# Mutating a minibinder against dihydropteroate synthase

The target is dihydropteroate synthase from an unclassified Candidatus Omnitrophota bacterium.

Target sequence: MRSGGLSGLKRQAFDLDLGGATLCLGRRTKLMGVLNVTPDSFSDGGLYLDTDAALRRALQMEEEGADILDIGGESSRPGARPVSVKEEIRRIRPVLKRLAKKIKIPISVDTYKYDVALAALDEGARIVNDIYALGFDRRMGKLIARYRAAVVLMHMRGNPETMQKNIPAQNVLKTIRDFLEKAAARARAAGIPPSRVILDPGFGFGKTAAQNLEILSHLDTFLELKQPLLVGLSRKSFIGDLLGRGVDARLTGSLAAAGVAIHRGAHLLRVHDVRAHRELCALTDAALDGEGTGK

Starting binder sequence: MTPLERRLDGYARQIYALAERLRQPAPDPEAAGERLEVEFFEVVRQAMAYQTGWTDAMQEVYADAADDFNEALRKVL

Predicted structure:
Amino acid sequence: MRSGGLSGLKRQAFDLDLGGATLCLGRRTKLMGVLNVTPDSFSDGGLYLDTDAALRRALQMEEEGADILDIGGESSRPGARPVSVKEEIRRIRPVLKRLAKKIKIPISVDTYKYDVALAALDEGARIVNDIYALGFDRRMGKLIARYRAAVVLMHMRGNPETMQKNIPAQNVLKTIRDFLEKAAARARAAGIPPSRVILDPGFGFGKTAAQNLEILSHLDTFLELKQPLLVGLSRKSFIGDLLGRGVDARLTGSLAAAGVAIHRGAHLLRVHDVRAHRELCALTDAALDGEGTGK
Amino acid sequence: MTPLERRLDGYARQIYALAERLRQPAPDPEAAGERLEVEFFEVVRQAMAYQTGWTDAMQEVYADAADDFNEALRKVL
Repeated sequence: MRSGGLSGLKRQAFDLDLGGATLCLGRRTKLMGVLNVTPDSFSDGGLYLDTDAALRRALQMEEEGADILDIGGESSRPGARPVSVKEEIRRIRPVLKRLAKKIKIPISVDTYKYDVALAALDEGARIVNDIYALGFDRRMGKLIARYRAAVVLMHMRGNPETMQKNIPAQNVLKTIRDFLEKAAARARAAGIPPSRVILDPGFGFGKTAAQNLEILSHLDTFLELKQPLLVGLSRKSFIGDLLGRGVDARLTGSLAAAGVAIHRGAHLLRVHDVRAHRELCALTDAALDGEGTGK
Repeated sequence: MTPLERRLDGYARQIYALAERLRQPAPDPEAAGERLEVEFFEVVRQAMAYQTGWTDAMQEVYADAADDFNEALRKVL
């Protein structure tokens, strides 16, 4: 007898088109491993970027079960200063060149800058993770379409400074849904088909703690857009604020939030701790399916 | 003009001003260009905080300013 699924929430399955390769989404939760190629994250003992350490970490995340490697050369941490295109490319291109020969999972570039995306796509990246959802540079959409790459479209609203300006949100869920719908239409107008679009509600990007929790508890609202959902909950400050924990002590809270997100229909998780989240996904996916095969 | 439109116009003016600074002669044009590029990203980061509320026309106002800056930058770098 089949034990059938337990949940009233059933995420749709998708075949994500990566320009000659396909990544199946929805049958099991997929992991996007975060690789921040910055001096803050990888130092060779001096002031120089440690490319070998970045390469080793990338291969470790693949071994731990990452399904996508998301590479960025610019920190999005609060207070982090933007870097030039030249510097961002200098950080990521050497890692990308070496990974092209070694890694089997697809590579995503975390950038909103046209020339950085171009360089990464030339080196074999097949996903552009754009936190401004094609709004930063109007040339980005056509670039992505030309390379037959996929795009992540993320909702961003304000920053810590602008959130204090007390503009009443009528409905944060509706605001995000409407923004993502418009961003998806912009992607289509640029020539990116729906089969290459991923949506991200942007946890921690201009949302209060209460708003992040509301988005999490109603994440399934965004399934009506009929696109894969990517969520980035790992080590987010609202988790630390809720639990009284610094960034290095947020793993338990991150896993808890990720489990809720999977239950609510997330297809992809953007994570720092790949092995731990792989174990979470294995159990949570099995519980949602009610299959219990234990493979 | 709405407060959101007025705010966007302010950011667009800042971006156009950065493009004009790029067009001025400099002793080291590449170094000046790289510094001004970072200033541009700072301004855009502030502007993008309000992108959720932009109409299509407002998106075009921003994009025109960004294009002008990128055109000026291309001639320096």

All structures and outcomes here are computed predictions, and none has been tested in the laboratory.

## Helix 2 and the target's Pro82–Val85 stretch

Q: Suppose E34M + E37I were introduced into the starting binder. What would happen to its binding?

A: It would likely weaken greatly. The binder's Glu34 and Glu37 hydrogen-bond to the target's Ser84 and Val85 backbone, respectively. Their hydrophobic replacements cannot, and the binder docks elsewhere, with Met34 against Gly259 and Thr284 and Ile37 against Ala256. The starting design remains the parent, the best so far.

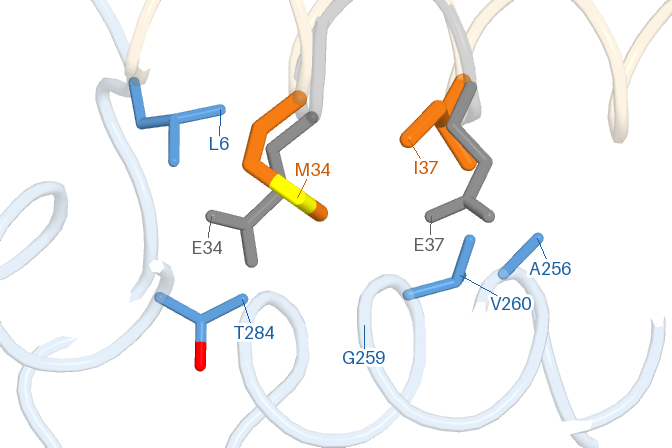
E34M + E37I near target Ala256, Gly259 and Thr284, with the old binder laid onto the new pose (old side chains gray, new orange, target residues blue). Dashes in these pictures mark polar contacts in a single prediction; the text counts only contacts that most of the models share.

Q: Now take F41Y + Q51L. What happens to binding?

A: Predicted binding drops sharply. Tyr41 keeps some of Phe41's contacts but loses the target's Ser84 and Val85. In the binder's loop, Leu51 still touches target Phe179 but cannot make Gln51's hydrogen bond to the Tyr132 backbone. Binder Thr52 also loses its bond to His155. Either mutation could be responsible, and neither is kept.

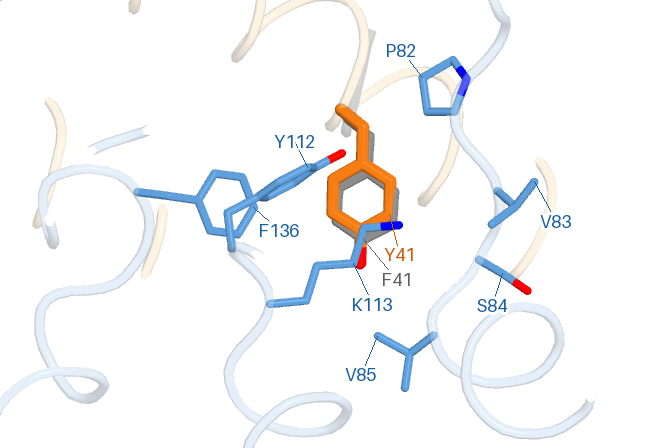
F41Y among target Pro82, Val83, Lys113 and Phe136.

Q: Pick the word for the F41I + Y62F variant's binding: stronger or weaker?

A: Stronger, by prediction. Ile41 gives up the target's Val83, Ser84 and Val85, keeps Pro82, Lys113 and Phe136, and adds Tyr112. A compact hydrophobic side chain may fit this site better. On helix 3, Phe62 loses Tyr62's hydrogen bond to the Phe136 backbone and only grazes the target. The credit cannot be divided, and both mutations enter the parent.

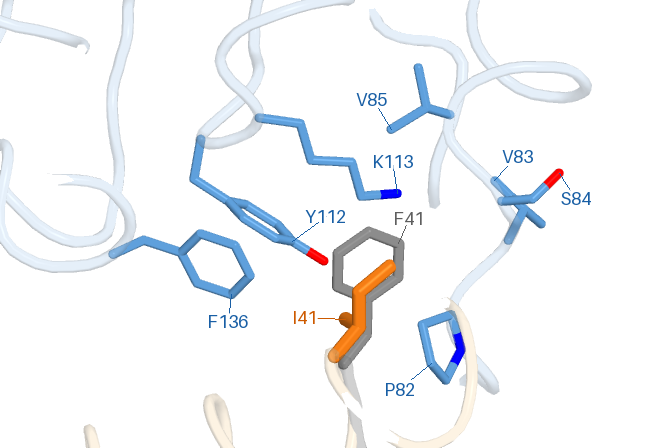
F41I beside target Pro82, Tyr112, Lys113 and Phe136.

## The end of helix 2 and the turn into helix 3

Q: Suppose the parent acquired A49Q + Q59Y. How would its binding change?

A: It would likely improve. Gln49 rests against the target's Gly158, where Ala49 makes a backbone hydrogen bond. Gln59 hardly reaches the target, whereas Tyr59 lies against Arg186 and hydrogen-bonds to it. A ring with a hydroxyl suits arginine's long, polar-tipped side chain, which may explain the gain. Both mutations are carried forward.

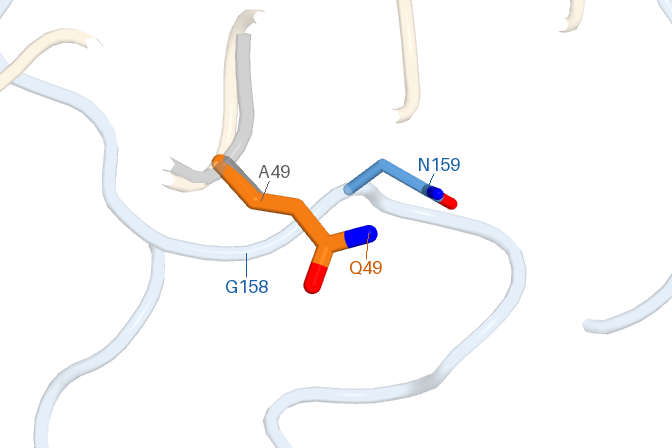
A49Q beside target Gly158 and Asn159.

Q: Next comes Q46L + Q49Y. What happens to binding?

A: Predicted binding stays put. Leu46 reaches the target's Pro160, where Gln46 has no lasting contact. Tyr49 spreads from Gly158 onto Met156, Arg157, Pro160 and Met163. The extra contact brings no evident benefit, and the parent stands.

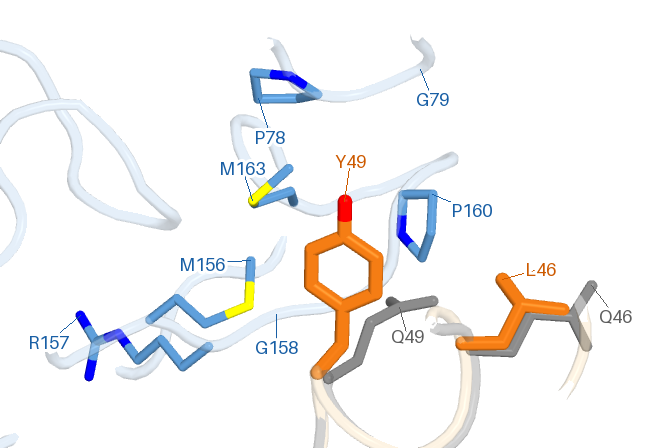
Q46L + Q49Y along target Met156, Arg157, Gly158, Pro160 and Met163.

Q: Is the Q51R + A63D variant's binding stronger or weaker?

A: Much weaker, as modelled. In the parent, Gln51 bonds to the target's Tyr132 backbone and Ala63 sits against Arg138. The variant docks differently, with Arg51 bonding to Leu225 and Gln227 and Asp63 pairing with Arg188. One or both charges may fit the original site poorly, and the pair is dropped.

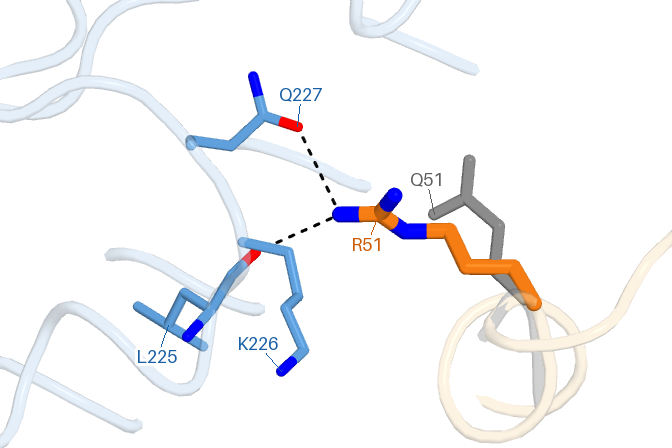
Q51R near target Leu225, Lys226 and Gln227, with the old binder laid onto the new pose.

Q: Suppose Q49P were introduced alone. What would happen to binding?

A: Probably little change at all. Pro49 touches the target's Met156 and Arg157 and makes a backbone hydrogen bond with Gly158, while binder Tyr50 takes over Gln49's packing there. Proline often disrupts helices but may be tolerated this close to the end of one. The parent keeps Gln49.

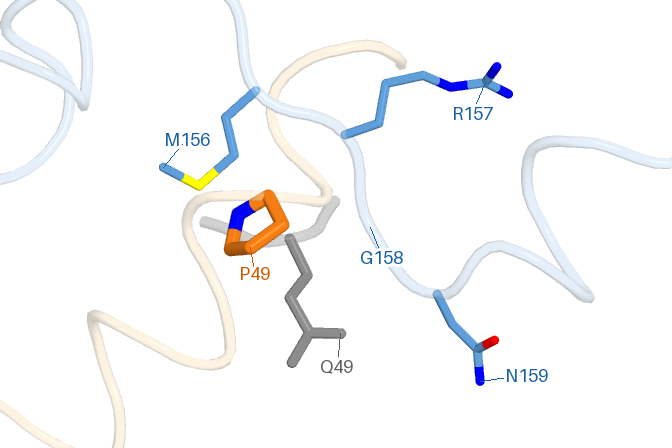
Q49P beside target Met156, Arg157 and Gly158.

## Around the target's Phe136 and Arg138

Q: Consider D64Y + D67Y. What happens to binding?

A: Predicted binding decreases. Both aspartates on helix 3 form salt bridges with the target's Arg138, and neither tyrosine finds a stable partner. Losing those bridges apparently outweighs any relief from removing Asp67's charge near target Asp137. The aspartates stay.

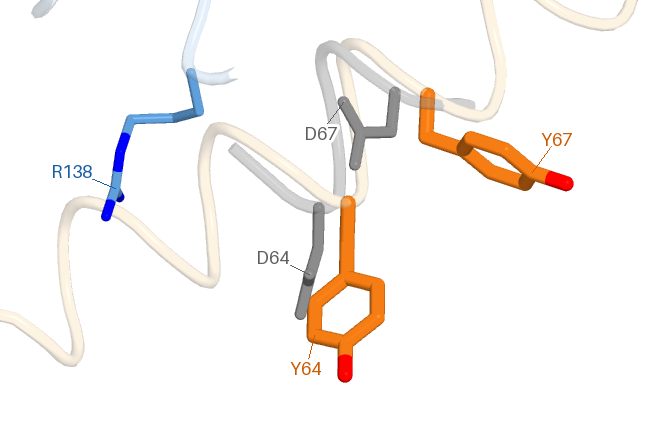
D64Y + D67Y near target Arg138.

Q: Which word fits the F40L + E60Q variant's binding: stronger or weaker?

A: Weaker by far, in the prediction. In the parent, Phe40 brushes the target's Phe136 and Glu60 forms a salt bridge with Arg138. The variant has neither the ring nor the charge, and it yields no reliable binding arrangement, so contacts cannot show which loss matters. It is set aside.

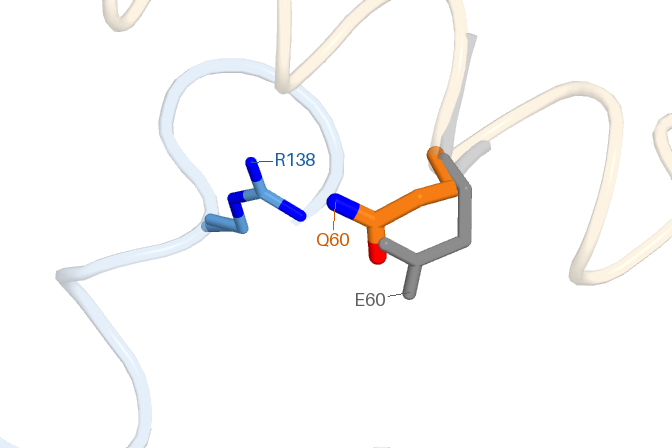
E60Q near target Arg138, with the variant laid onto the parent's pose.

Q: Suppose F40L + R45Y were introduced. What would binding do?

A: It would probably weaken greatly. Leu40 makes no lasting contact. Arg45 lies against the target's Pro82, Tyr112 and Tyr132; Tyr45 keeps Pro82 but trades the tyrosines for Ala80 and the Asn159–Glu161 stretch. Binder Gln51 also loses its bond to Tyr132. F40L is shared with the previous variant, which casts suspicion on it without isolating it. The parent is unchanged.

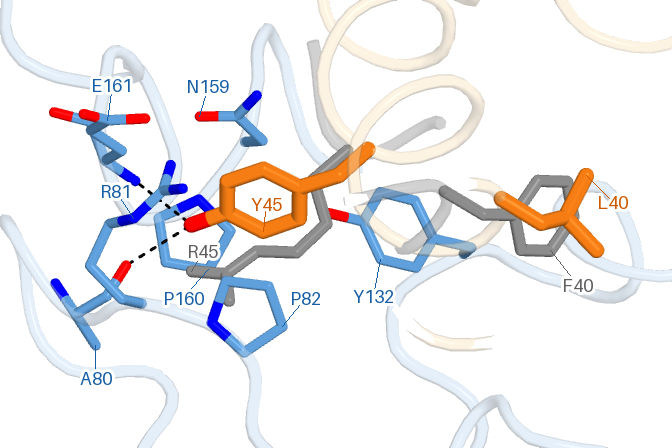
F40L + R45Y with target Ala80, Pro82, Tyr132, Asn159, Pro160 and Glu161.

Q: Now take V44G alone. What happens to binding?

A: Predicted binding increases. Val44 presses against the target's Phe136, which Gly44 hardly touches. However, the binder's Phe40 and Phe62 now settle against Phe136, and Tyr59 reaches Gly135. Glycine usually destabilizes a helix, but here the space it frees may let its neighbors close in. V44G joins the parent.

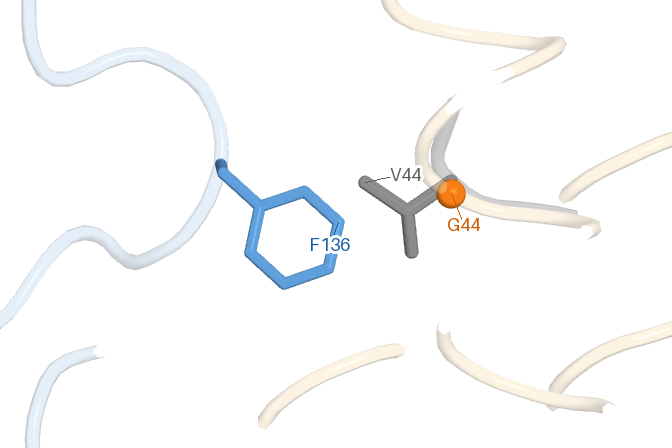
V44G facing target Phe136.

## Along helices 2 and 3

Q: Choose a word for the Q49M + D67E variant's binding: stronger or weaker?

A: Neither; it is predicted to be about equal. Met49 adds contacts with the target's Met156 and Arg157 and keeps the backbone bond to Gly158 that Gln49 makes in this parent. Glu67 preserves the Arg138 salt bridge without sitting close to Asp137, suggesting either acid can serve. Neither mutation is adopted.

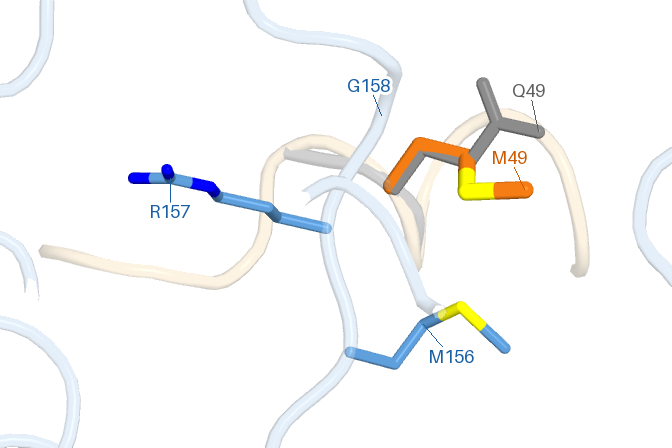
Q49M beside target Met156, Arg157 and Gly158.

Q: Suppose the parent received I41L + Q49A. What would happen to binding?

A: It would probably change little. Leu41 holds the target's Pro82, Lys113 and Phe136 but loses Tyr112, and binder Arg45 loses its packing. Ala49 retains the backbone bond to Gly158. That alanine is tolerated suggests Tyr59 supplied the earlier gain from A49Q + Q59Y. The parent stands.

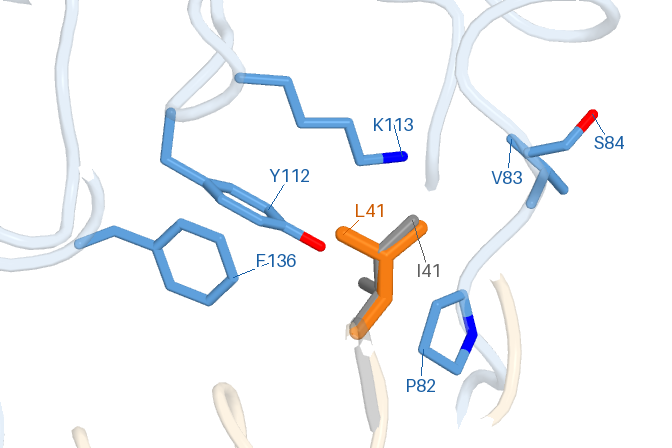
I41L among target Pro82, Tyr112, Lys113 and Phe136.

Q: Consider E37K + F40P. What happens to binding?

A: Predicted binding falls steeply, and no dependable bound structure emerges. Lys37 reverses the charge of a residue that bonds to the target's Val85 backbone. Pro40 removes a ring from against Phe136 and may kink helix 2. Either could do the damage, and both are discarded.

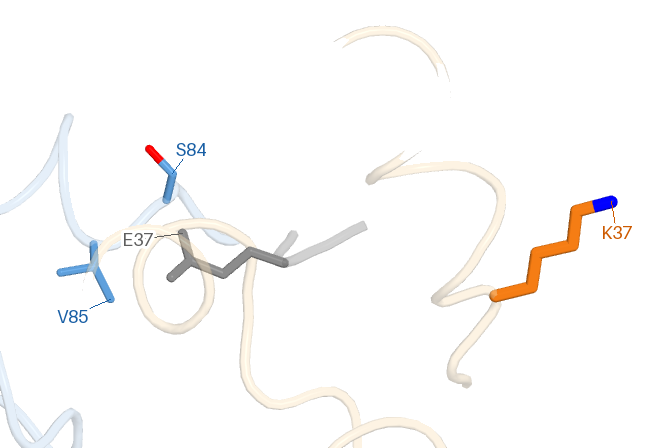
E37K near target Ser84 and Val85, with the variant laid onto the parent's pose.

Q: Stronger or weaker: which describes the I41V + E60R variant's binding?

A: Neither, by prediction. Val41 keeps Ile41's contacts with the target's Pro82, Tyr112, Lys113 and Phe136. Arg60 gives up the Arg138 salt bridge and finds no replacement. That bridge therefore looks dispensable, pointing again to F40L in the F40L + E60Q result. The parent is retained.

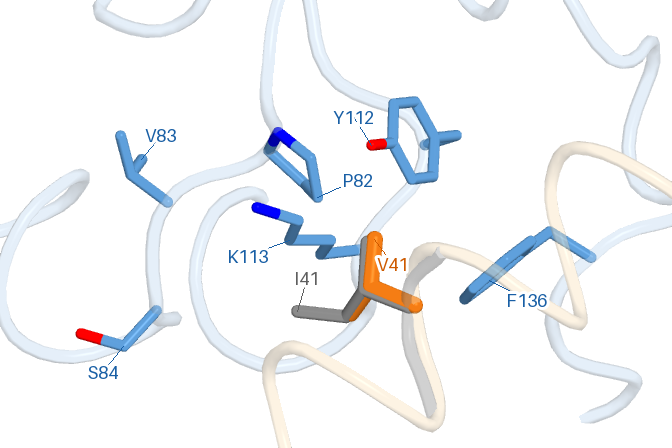
I41V beside target Pro82, Tyr112, Lys113 and Phe136.

Q: Suppose E34D + E37I were introduced. What would happen to binding?

A: It would probably weaken. Asp34 exchanges Glu34's hydrogen bond to the target's Ser84 for a salt bridge with Lys86. Ile37 touches Ser84 but loses the bond to the Val85 backbone. The new salt bridge apparently fails to make up for these losses, and both glutamates stay.

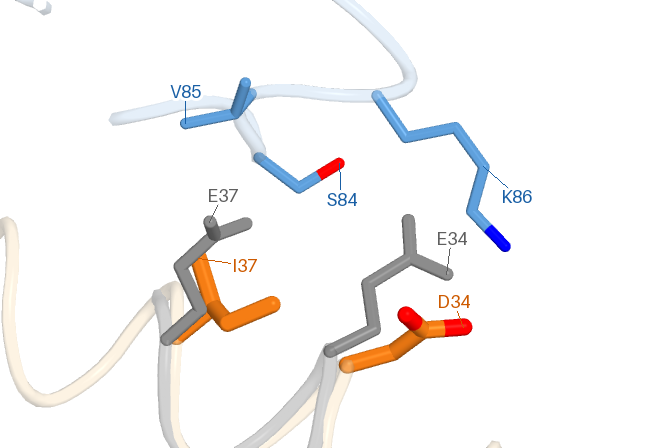
E34D + E37I beside target Ser84, Val85 and Lys86.

## The whole interface

The best design carries F41I + V44G + A49Q + Q59Y + Y62F. It is predicted to bind far better than the starting binder, with a confidently modelled interface.

Final binder sequence: MTPLERRLDGYARQIYALAERLRQPAPDPEAAGERLEVEFIEVGRQAMQYQTGWTDAMYEVFADAADDFNEALRKVL

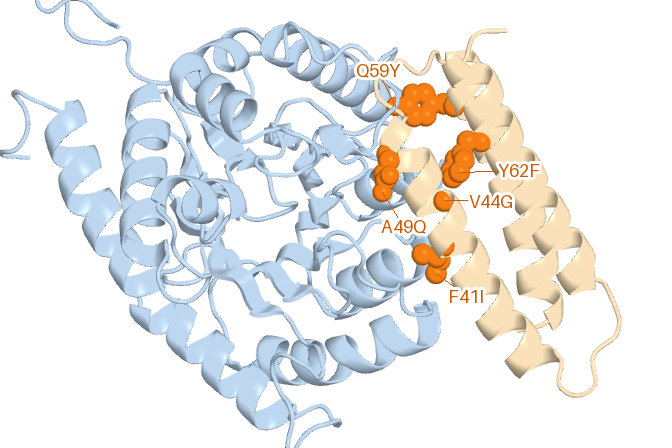
The final complex, with the target pale blue, the binder pale orange and side chains that differ from the start as orange spheres.

The predictions favor a hydrophobic center around the target's Phe136: phenylalanine at binder position 40, isoleucine, valine or leucine at 41, and glycine at 44, with Met48 and Phe62 alongside. Tyrosine at 59 suits the target's Arg186.

Around this center, they favor keeping the binder's Glu34 and Glu37 for the target's Ser84 and Val85, Arg45 beside Pro82, and Gln51 for the Tyr132 backbone. Acidic side chains at 64 and 67 suit Arg138, while the one at 60 seems optional. Position 49 accepts many side chains, probably because it bonds through its backbone.

They argue against replacing Phe40, stripping the polar groups from 37 or 51, putting tyrosine at 41 or 45, and removing the acids at 64 and 67 together. These warnings all come from paired mutations, so each individual cost remains uncertain.